The target is the UPF0125 protein G3I08_09960 from Ferrovum, possibly just one domain of it: MDVTVVYALPEHQFIRKVRVSDTALIADALAASGVLEKYPDIDWAREAIGVWGRVRSLTTPLRPGDRVEIYRPRQVDPKAQRRSRLKSS

The starting binder is an antibody Fv, made of heavy and light variable domains: VH: QVQLVQSGAEVKKPGASVKVSCKASGYNFKKSYTNWVRQATGQGLEWMGWMIPIFGLTGYAQKFQGRVTMTRNTSISTAYMELSSLRSEDTAVYYCARFVGARAIVSDDGTDVWGQGTTVTVSS VL: QSVLTQPPSVSAAPGQKVTISCSGSSSIIGRNSVYWYQQLPGTAPKLLIYSNNKRPSGIPDRFSGSKSGTSATLGITGLQTGDEADYYCGTYDVSEGVTFVFGGGTKLTVL

In silico complex, binder last:
Amino acid sequence: MDVTVVYALPEHQFIRKVRVSDTALIADALAASGVLEKYPDIDWAREAIGVWGRVRSLTTPLRPGDRVEIYRPRQVDPKAQRRSRLKSS
Amino acid sequence: QVQLVQSGAEVKKPGASVKVSCKASGYNFKKSYTNWVRQATGQGLEWMGWMIPIFGLTGYAQKFQGRVTMTRNTSISTAYMELSSLRSEDTAVYYCARFVGARAIVSDDGTDVWGQGTTVTVSS
Amino acid sequence: QSVLTQPPSVSAAPGQKVTISCSGSSSIIGRNSVYWYQQLPGTAPKLLIYSNNKRPSGIPDRFSGSKSGTSATLGITGLQTGDEADYYCGTYDVSEGVTFVFGGGTKLTVL
């Protein structure tokens, strides 16, 4: 399926259309887009990720045509914050 | 060659922990999911969870929540599965695997990769 | 109590055809792709079918898969004694996050 990854910055946007598997998660679209390589300093514990303006976790399944958006740091929706935890080891 | 090579057999007492390693080669380990699956003698396959190195994200089967921890060392392309508070019913062969669709980019080969299995025996 | 239900065993003679069923809820099989695995005695599982009906490279075309509604089927034609194995269906469960589930397995005996 095809999805779009967007990261809006003060002076420009990062926009990439990527082809991912039919079982892909938001995390997979981000990994495929090259955004992680271009912006290695993104703090994924603090950044909000959304699909069509709704905050979602990195483990949210994608649908064809989804627009994955990386938001600049802001206060996360309280309902999403209760579920949003990332564990790195 | 694309492969997963696991650590050797373990014998543990009830209440102990076990940590199984799984070394990947021949593919992009950092951006690929590693799944863990176990199988007791004469029983079916039981999925335990997945881990993706680049984000350090995990997803565990409900049955193992609170007892399992899946980690990695990306610099040596190695995944780990640790199971705590072991019981006799945890005696099984433990596999690591890369499932089809574990990559963000659609692959045309459609091939999974499995480790050789690690036998863990829990006995008193 | 497997979410995916398979017959515990099937058998057929060499050269014949066999089918193995896998059934589940509409929220599992009805929404998600089905995968089939072969496990030969004493070995790790091997993928036979992905995305309901696609074969990985190196899997012969006598192995086939299909899905209709809440049921999936693995078909094996031209049975060989080397096909004697356990067969598992599997699928993603996206109801609460993303997890994976295997069927209970089917033992194929080639008589």
């Amino acid at each position: 399926m095809d999805v779009t990854v967007v990261y809006a910055l003060p002076e420009h946007q990062f926009i990439r259309k990527v082809r991912v598997s039919d079982t892909a998660l938001i995390a997979d679209a981000l990994a495929a887009s090259g955004v992680l390589e271009k912006y290695p300093d993104i703090d994924w514990a603090r950044e909000a990720i959304g699909v069509w303006g709704r905050v979602r976790s990195l483990t949210t399944p994608l649908r064809p045509g989804d627009r994955v958006e990386i938001y600049r740091p802001r206060q996360v929706d309280p309902k999403a914050q209760r579920r949003s935890r990332l564990k790195s080891s | 060659q694309v492969q997963l090579v696991q650590s050797g057999a373990e014998v543990k007492k009830p209440g102990a922990s076990v940590k199984v390693s799984c070394k990947a080669s021949g593919y992009n380990f950092k951006k690929s999911y590693t799944n863990w699956v176990r199988q007791a003698t004469g029983q079916g396959l039981e999925w335990m969870g997945w881990m993706i190195p680049i984000f350090g994200l995990t997803g565990y089967a409900q049955k193992f929540q609170g007892r399992v921890t899946m980690t990695r060392n990306t610099s040596i392309s190695t995944a780990y599965m640790e199971l705590s508070s072991l019981r006799s019913e945890d005696t099984a062969v433990y596999y690591c695997a890369r499932f089809v669709g574990a990559r963000a980019i659609v692959s045309d080969d459609g091939t999974d990769v499995w480790g050789q299995g690690t036998t863990v025996t829990v006995s008193s | 109590q497997s979410v995916l239900t398979q017959p515990p065993s099937v058998s057929a003679a060499p050269g014949q055809k066999v089918t193995i069923s896998c059934s589940g809820s509409s929220s599992i099989i009805g929404r998600n792709s089905v995968y089939w695995y072969q496990q030969l005695p004493g070995t790790a599982p091997k993928l036979l079918i992905y995305s309901n009906n696609k074969r990985p490279s190196g899997i012969p075309d006598r192995f086939s898969g299909s899905k209709s509604g809440t049921s999936a089927t693995l078909g094996i034609t031209g049975l060989q004694t080397g096909d004697e194995a356990d067969y598992y269906c599997g699928t993603y469960d996206v109801s609460e996050g993303v997890t994976f589930v295997f069927g209970g397995g089917t033992k194929l005996t080639v008589l």

Binder residues carry H: for the heavy chain or L: for the light, and target residues have no prefix. Numbering runs sequentially along each chain, without an antibody scheme.

The site includes a strand at R19 and V20, a loop from S21 to L25, a helical surface bearing A27, D28, L30, A31, A32, L36 and E37, and the loop residues W44, L58, T59 and P61. At the start, H:F55 lies against a hydrophobic patch of A27, L30, L36, W44 and L58, with H:I54 and H:L57 beside it. H:Y33 hydrogen bonds to D28, H:K31 pairs with E37, and the light chain meets D22, T23, L25 and P61.

All structures and changes in binding here come from computation, not measurement. Each variant is built on the best design so far, called the parent, and is compared with it.

H:A104Y enlarges a CDR-H3 alanine that rests against D28, A31 and A32. Introducing it is predicted to leave binding intact. The tyrosine keeps those neighbors and hydrogen bonds to the A31 backbone, while the H:R103 backbone gains a bond to S21. New hydrogen bonds may only repay the cost of stripping water from their partners. The alanine stays.

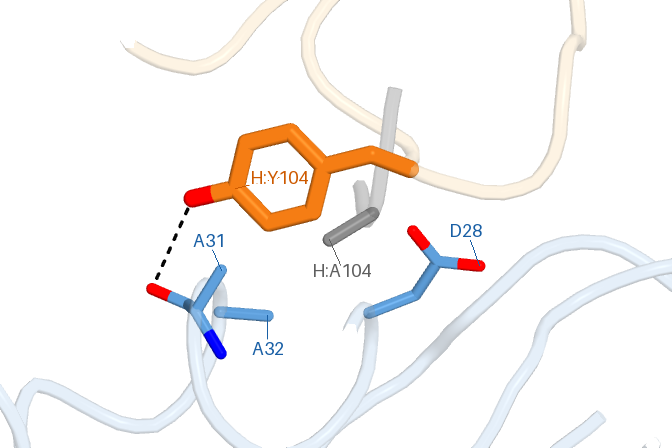
H:A104Y beside D28, A31 and A32, with the old side chain gray, the new one orange and target residues blue. Each close-up shows one of several predicted models, with close polar atoms joined by dashes; some don't hold up in repeat predictions, and the text doesn't count them.

L:S33H replaces a CDR-L1 serine that hydrogen bonds to D22. It would seem that this leaves predicted affinity where it was. Histidine leans against D22 without the bond, and H:A104 loses touch with D28 and A32. These contacts appear exchangeable, and the parent is unchanged.

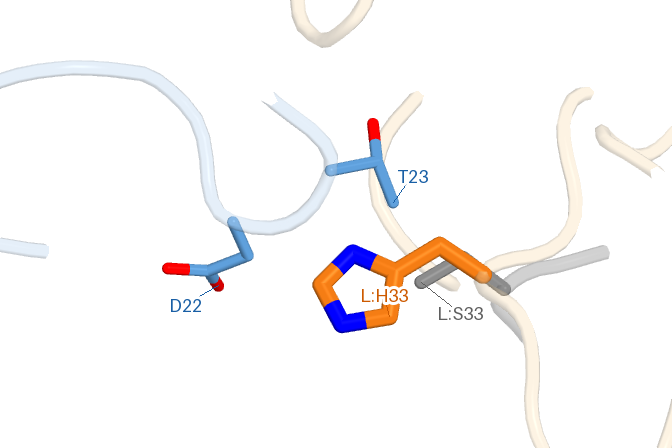
L:S33H with target residues D22 and T23.

L:S51M puts a long, nonpolar side chain in CDR-L2, where serine only grazes D22. The variant's computed affinity probably stays level with the parent's. Methionine brushes S21 instead, likely burying too little surface to matter, and is not kept.

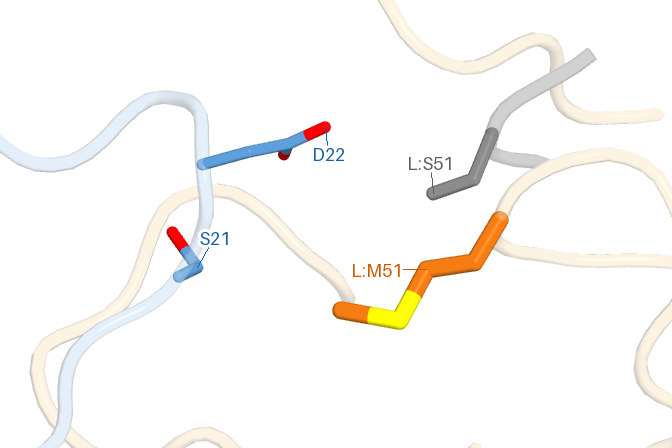
L:S51M with target residues S21 and D22.

L:S51R places a positive charge at the same position, near the acidic D22. For this variant, we'd expect binding on par with the parent's. Arginine finds no lasting partner on the target, perhaps because a flexible, exposed side chain is equally well satisfied by water. Serine remains.

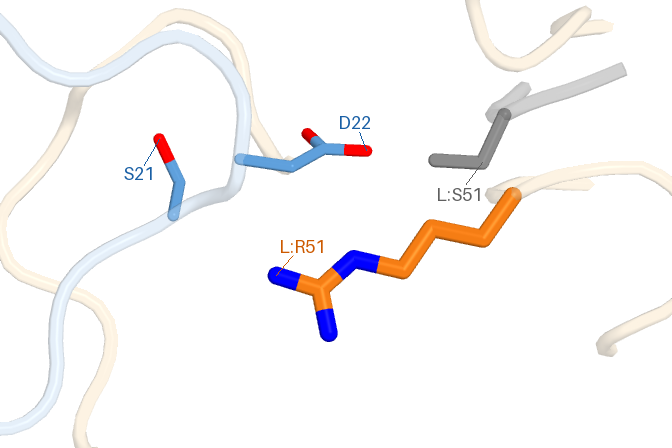
L:S51R with target residues S21 and D22.

H:I52Y changes a CDR-H2 isoleucine that has only marginal contact with D28. With this mutation, predicted binding improves. Tyrosine lies against A27 and D28 and hydrogen bonds to D28, while the binder shifts on the target and H:A104 loses contact with A32. The likely advantage is a ring that covers the helix together with a hydroxyl that suits a carboxylate, a combination isoleucine lacks. This variant becomes the parent.

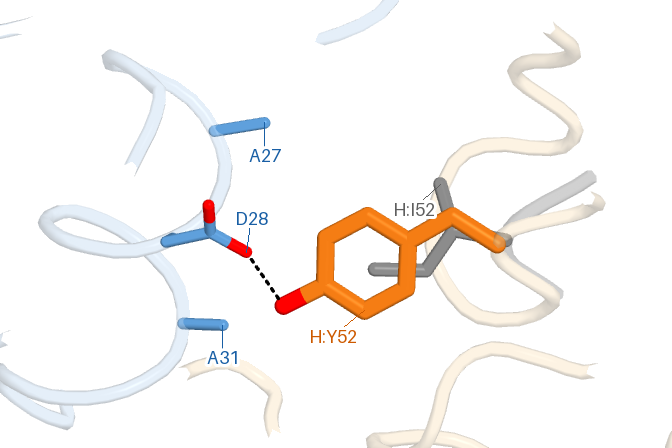
H:I52Y with target residues A27, D28 and A31.

H:K31L replaces the CDR-H1 lysine that forms a salt bridge with E37 and a hydrogen bond to the A31 backbone. The modeled complex suggests that this loosens binding relative to the parent. Leucine only skims those residues. It has neither a charge nor a side-chain hydrogen bond donor, which probably explains the loss. Lysine is retained.

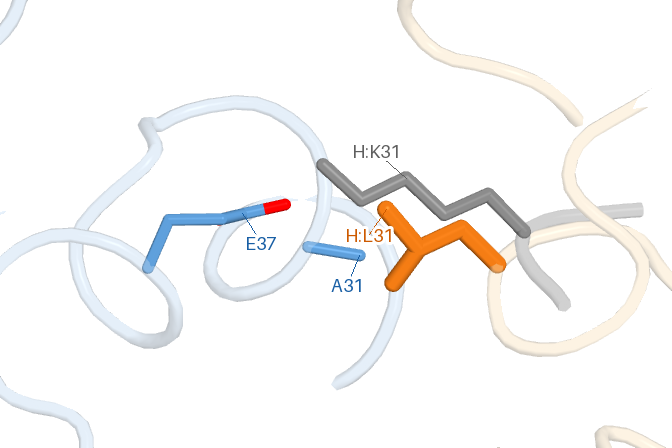
H:K31L with target residues A31 and E37.

H:Y52S shortens the residue that covers A27 and bonds to D28, while keeping a hydroxyl. Introducing it is predicted to lower binding. Serine makes no persistent contact. Nearby, H:K31 loses its bond to A31, H:F55 leaves A27, and H:I54 trades L36 for A27 and A31. Taken with the isoleucine result, this suggests that the position needs both reach and a polar tip. Tyrosine stays.

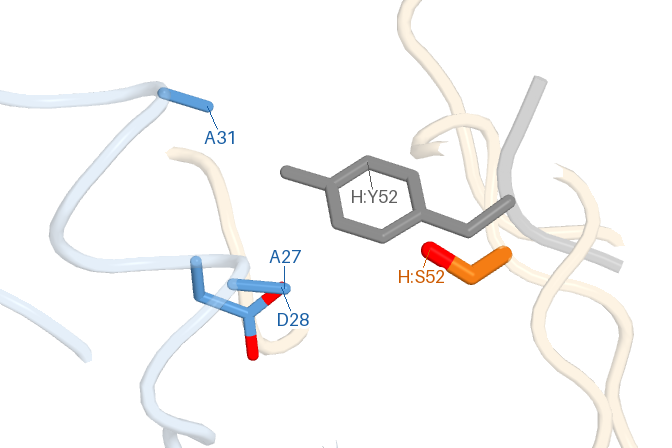
H:Y52S with target residues A27, D28 and A31.

L:V94T alters a CDR-L3 valine that, in this parent, lightly touches T23. Modeled affinity would seem to remain where it was. Threonine has nearly the same shape and makes the same glancing contact, so its hydroxyl probably has little to do. The mutation is not carried forward.

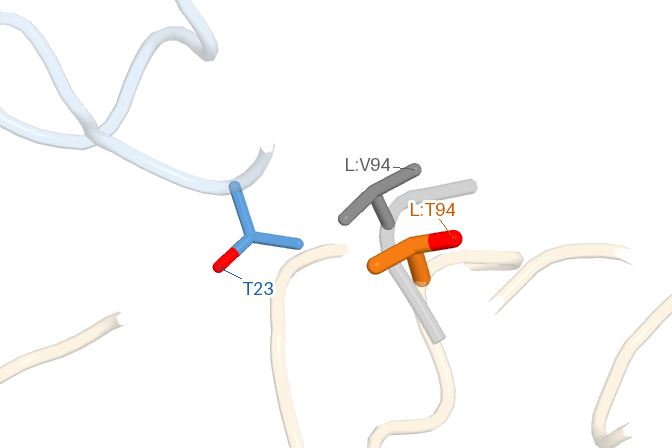
L:V94T with target residue T23.

H:A102L enlarges a CDR-H3 alanine at the fringe of S21 and T23. The variant's predicted affinity probably holds level with the parent's. Leucine grazes T23 and D28, and the H:G101 backbone gains a hydrogen bond to T23. The extra bulk apparently finds no snug fit, and the parent stands.

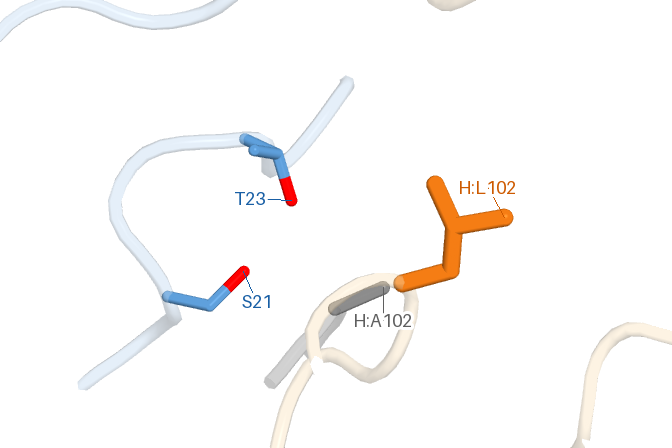
H:A102L with target residues S21 and T23.

H:L57G removes the CDR-H2 side chain that sits against L58 and T59. Here we'd expect binding to be far weaker than the parent's. The binder can no longer be placed reliably on the target, so there are no new contacts to interpret. Glycine gives up hydrophobic surface and frees the backbone close to H:F55, either of which could unsettle this part of the interface. Leucine is kept.

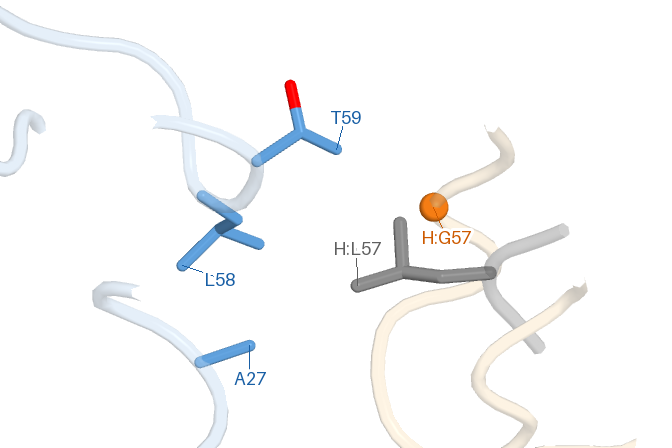
H:L57G with target residues A27, L58 and T59.

H:R103S trims a CDR-H3 arginine that makes faint contact with S21, A24 and D28. In this case, computed binding is unaffected. Serine has no stable contact of its own, although H:A104 now settles against A31. The arginine's charge and length seem to give no net benefit, but serine offers none either, so the parent is unchanged.

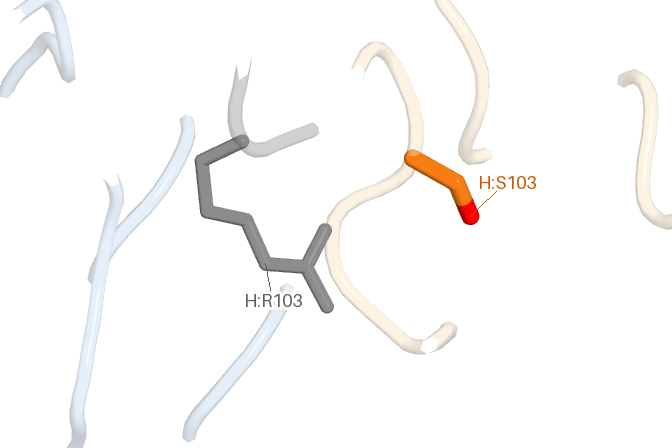
H:R103S, with the old binder laid onto the new pose and no target residue close enough to draw.

H:A104N puts an amide in place of an alanine that, in the current parent, has no consistent target contact. The modeled complex suggests no change in binding. Asparagine brushes V20, S21 and D28, apparently without finding a firm hydrogen bond partner, and is set aside.

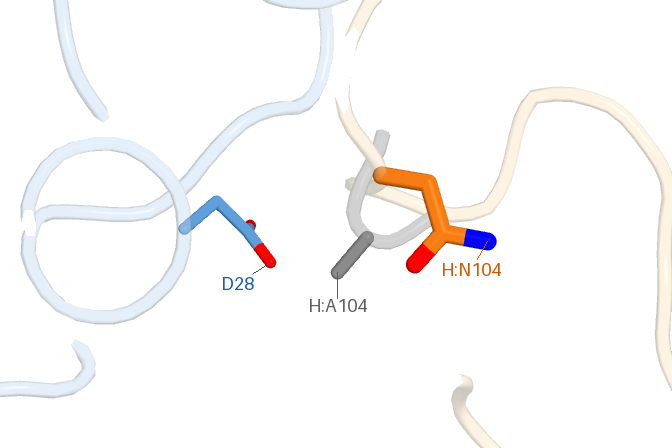
H:A104N with target residue D28.

H:A104V replaces the same unengaged alanine with a branched, nonpolar residue. Introducing it is expected to leave binding intact. Valine does reach D28 and rests on it, but a hydrocarbon probably gains little beside a carboxylate. It is not adopted.

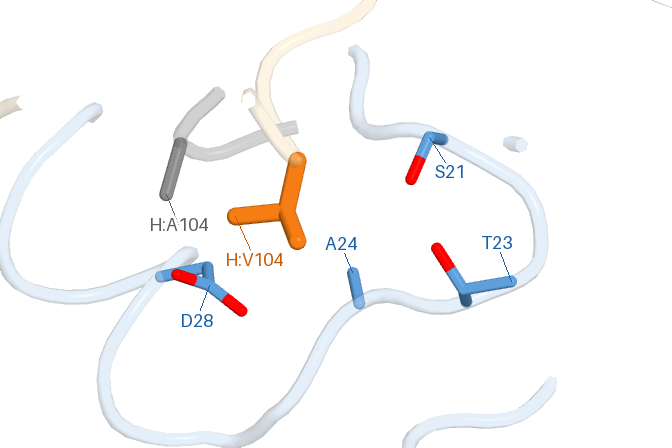
H:A104V with target residues S21, T23, A24 and D28.

H:A104S adds just a hydroxyl to that alanine. It would seem that predicted affinity ends up where it was. Serine makes only passing contact with R19, V20 and A32. Since small, polar, branched and aromatic residues all fare alike here, this side chain probably contributes little. Alanine remains.

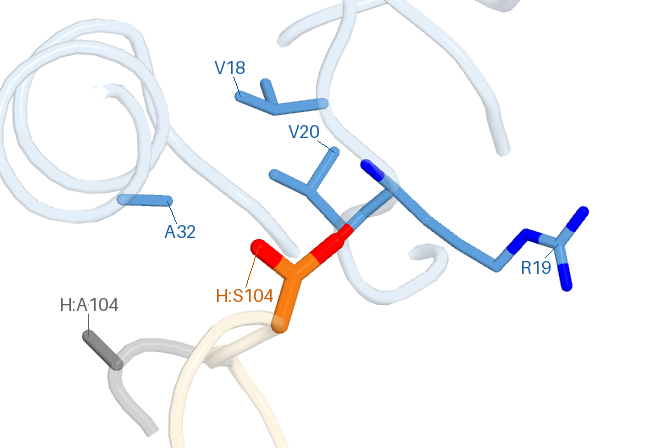
H:A104S with target residues V18, R19, V20 and A32, and the old binder laid onto the new pose.

H:L57Y puts an aromatic ring in place of the leucine lying against L58 and T59. The variant's computed affinity probably sinks far below the parent's. Tyrosine touches the same residues, so the contacts do not explain the drop. Together with the glycine result, it suggests a close requirement for size and shape that leucine meets. The parent keeps its leucine.

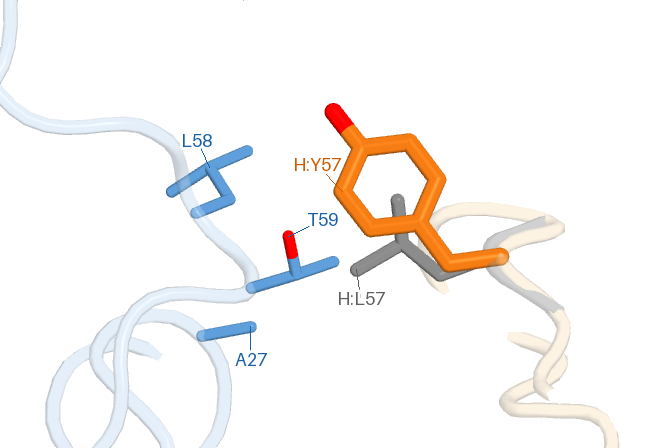
H:L57Y with target residues A27, L58 and T59.

H:R103G removes the whole side chain of the arginine that skims S21, A24 and D28. For this variant, we'd expect stronger binding than the parent's. Glycine itself only grazes D28, but the H:G101 backbone now hydrogen bonds to S21 and T23. H:A104 also meets A32, while H:F55 loses W44. Because serine removed the charge and much of the bulk without benefit, the likely cause is glycine's backbone freedom, which may let CDR-H3 fit against the target loop. This variant becomes the parent.

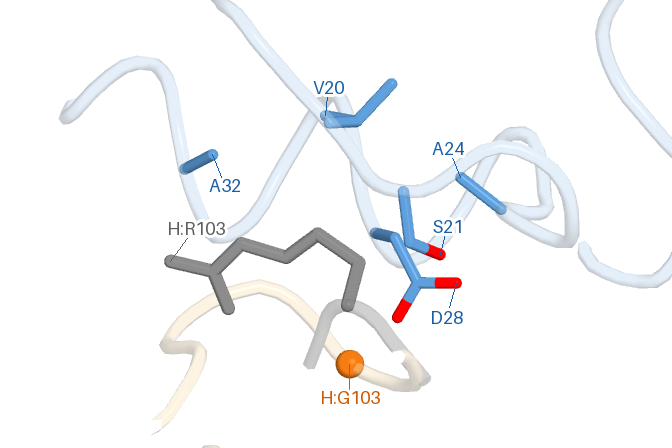
H:R103G with target residues V20, S21, A24, D28 and A32.

H:A102M lengthens the neighboring alanine, which lightly touches S21 and T23. With this mutation, predicted binding improves. Methionine's own contact with those residues is just as slight, but H:I54 gains A31 and H:F55 regains W44. The local contacts do not explain the gain, which may come from a subtle change in how the binder sits. Leucine made no difference here, but it was tried beside H:R103, so we cannot tell whether the side chain or its setting separates the two results. The methionine is kept.

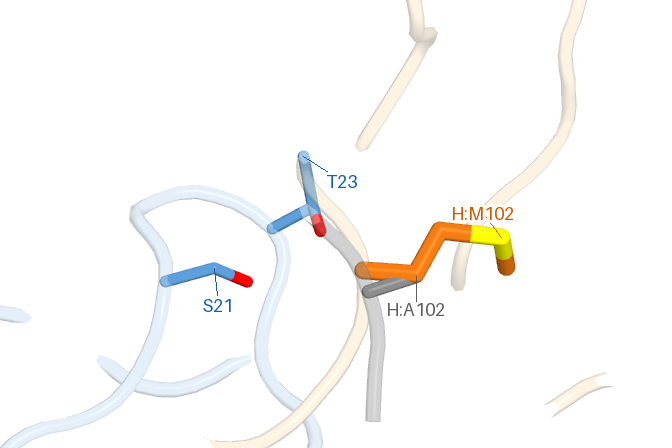
H:A102M with target residues S21 and T23.

The best design overall carries H:I52Y, H:R103G and H:A102M. It is predicted to bind far better than the start, and its interface is modeled with confidence.

Its sequence is: VH: QVQLVQSGAEVKKPGASVKVSCKASGYNFKKSYTNWVRQATGQGLEWMGWMYPIFGLTGYAQKFQGRVTMTRNTSISTAYMELSSLRSEDTAVYYCARFVGMGAIVSDDGTDVWGQGTTVTVSS VL: QSVLTQPPSVSAAPGQKVTISCSGSSSIIGRNSVYWYQQLPGTAPKLLIYSNNKRPSGIPDRFSGSKSGTSATLGITGLQTGDEADYYCGTYDVSEGVTFVFGGGTKLTVL

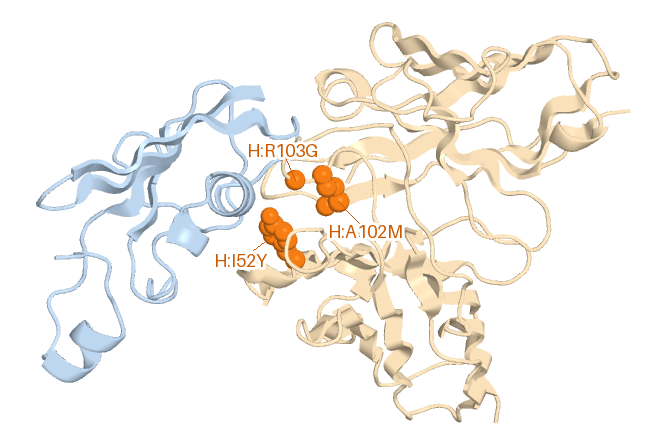
The whole final complex, with the target pale blue, the binder pale orange and side chains that differ from the start as orange spheres.

The predictions favor a binder that holds this target mainly through its heavy chain. The hydrophobic patch takes nonpolar CDR-H2 residues, with H:F55 at its center, H:I54 against A31 and L36, and H:L57 against L58 and T59, while H:W50 covers L25 nearby. Of these, only H:L57 was varied, and it favors leucine strongly over glycine or tyrosine. The acidic residues favor polar partners that can reach them: tyrosine hydroxyls from H:Y33 and H:Y52 for D28, and the positive H:K31 for E37.

Along the target's S21 loop, the models favor contact through the binder's backbone. In the final complex, H:G101 bonds to S21 and T23, H:G103 bonds to S21, and H:I105 lies along R19, V20 and S21. Between the two glycines, H:M102 is preferred to alanine. The light chain adds contacts with T23 and L25 through L:Y92, L:V94 and L:V98, but the substitutions tried at L:S33, L:S51 and L:V94, like those at H:A104, offer no predicted gain. The changes to avoid are making H:K31 nonpolar, taking the ring or its polar reach from H:Y52, and, above all, removing the side chain of H:L57 or swapping it for a bulky aromatic.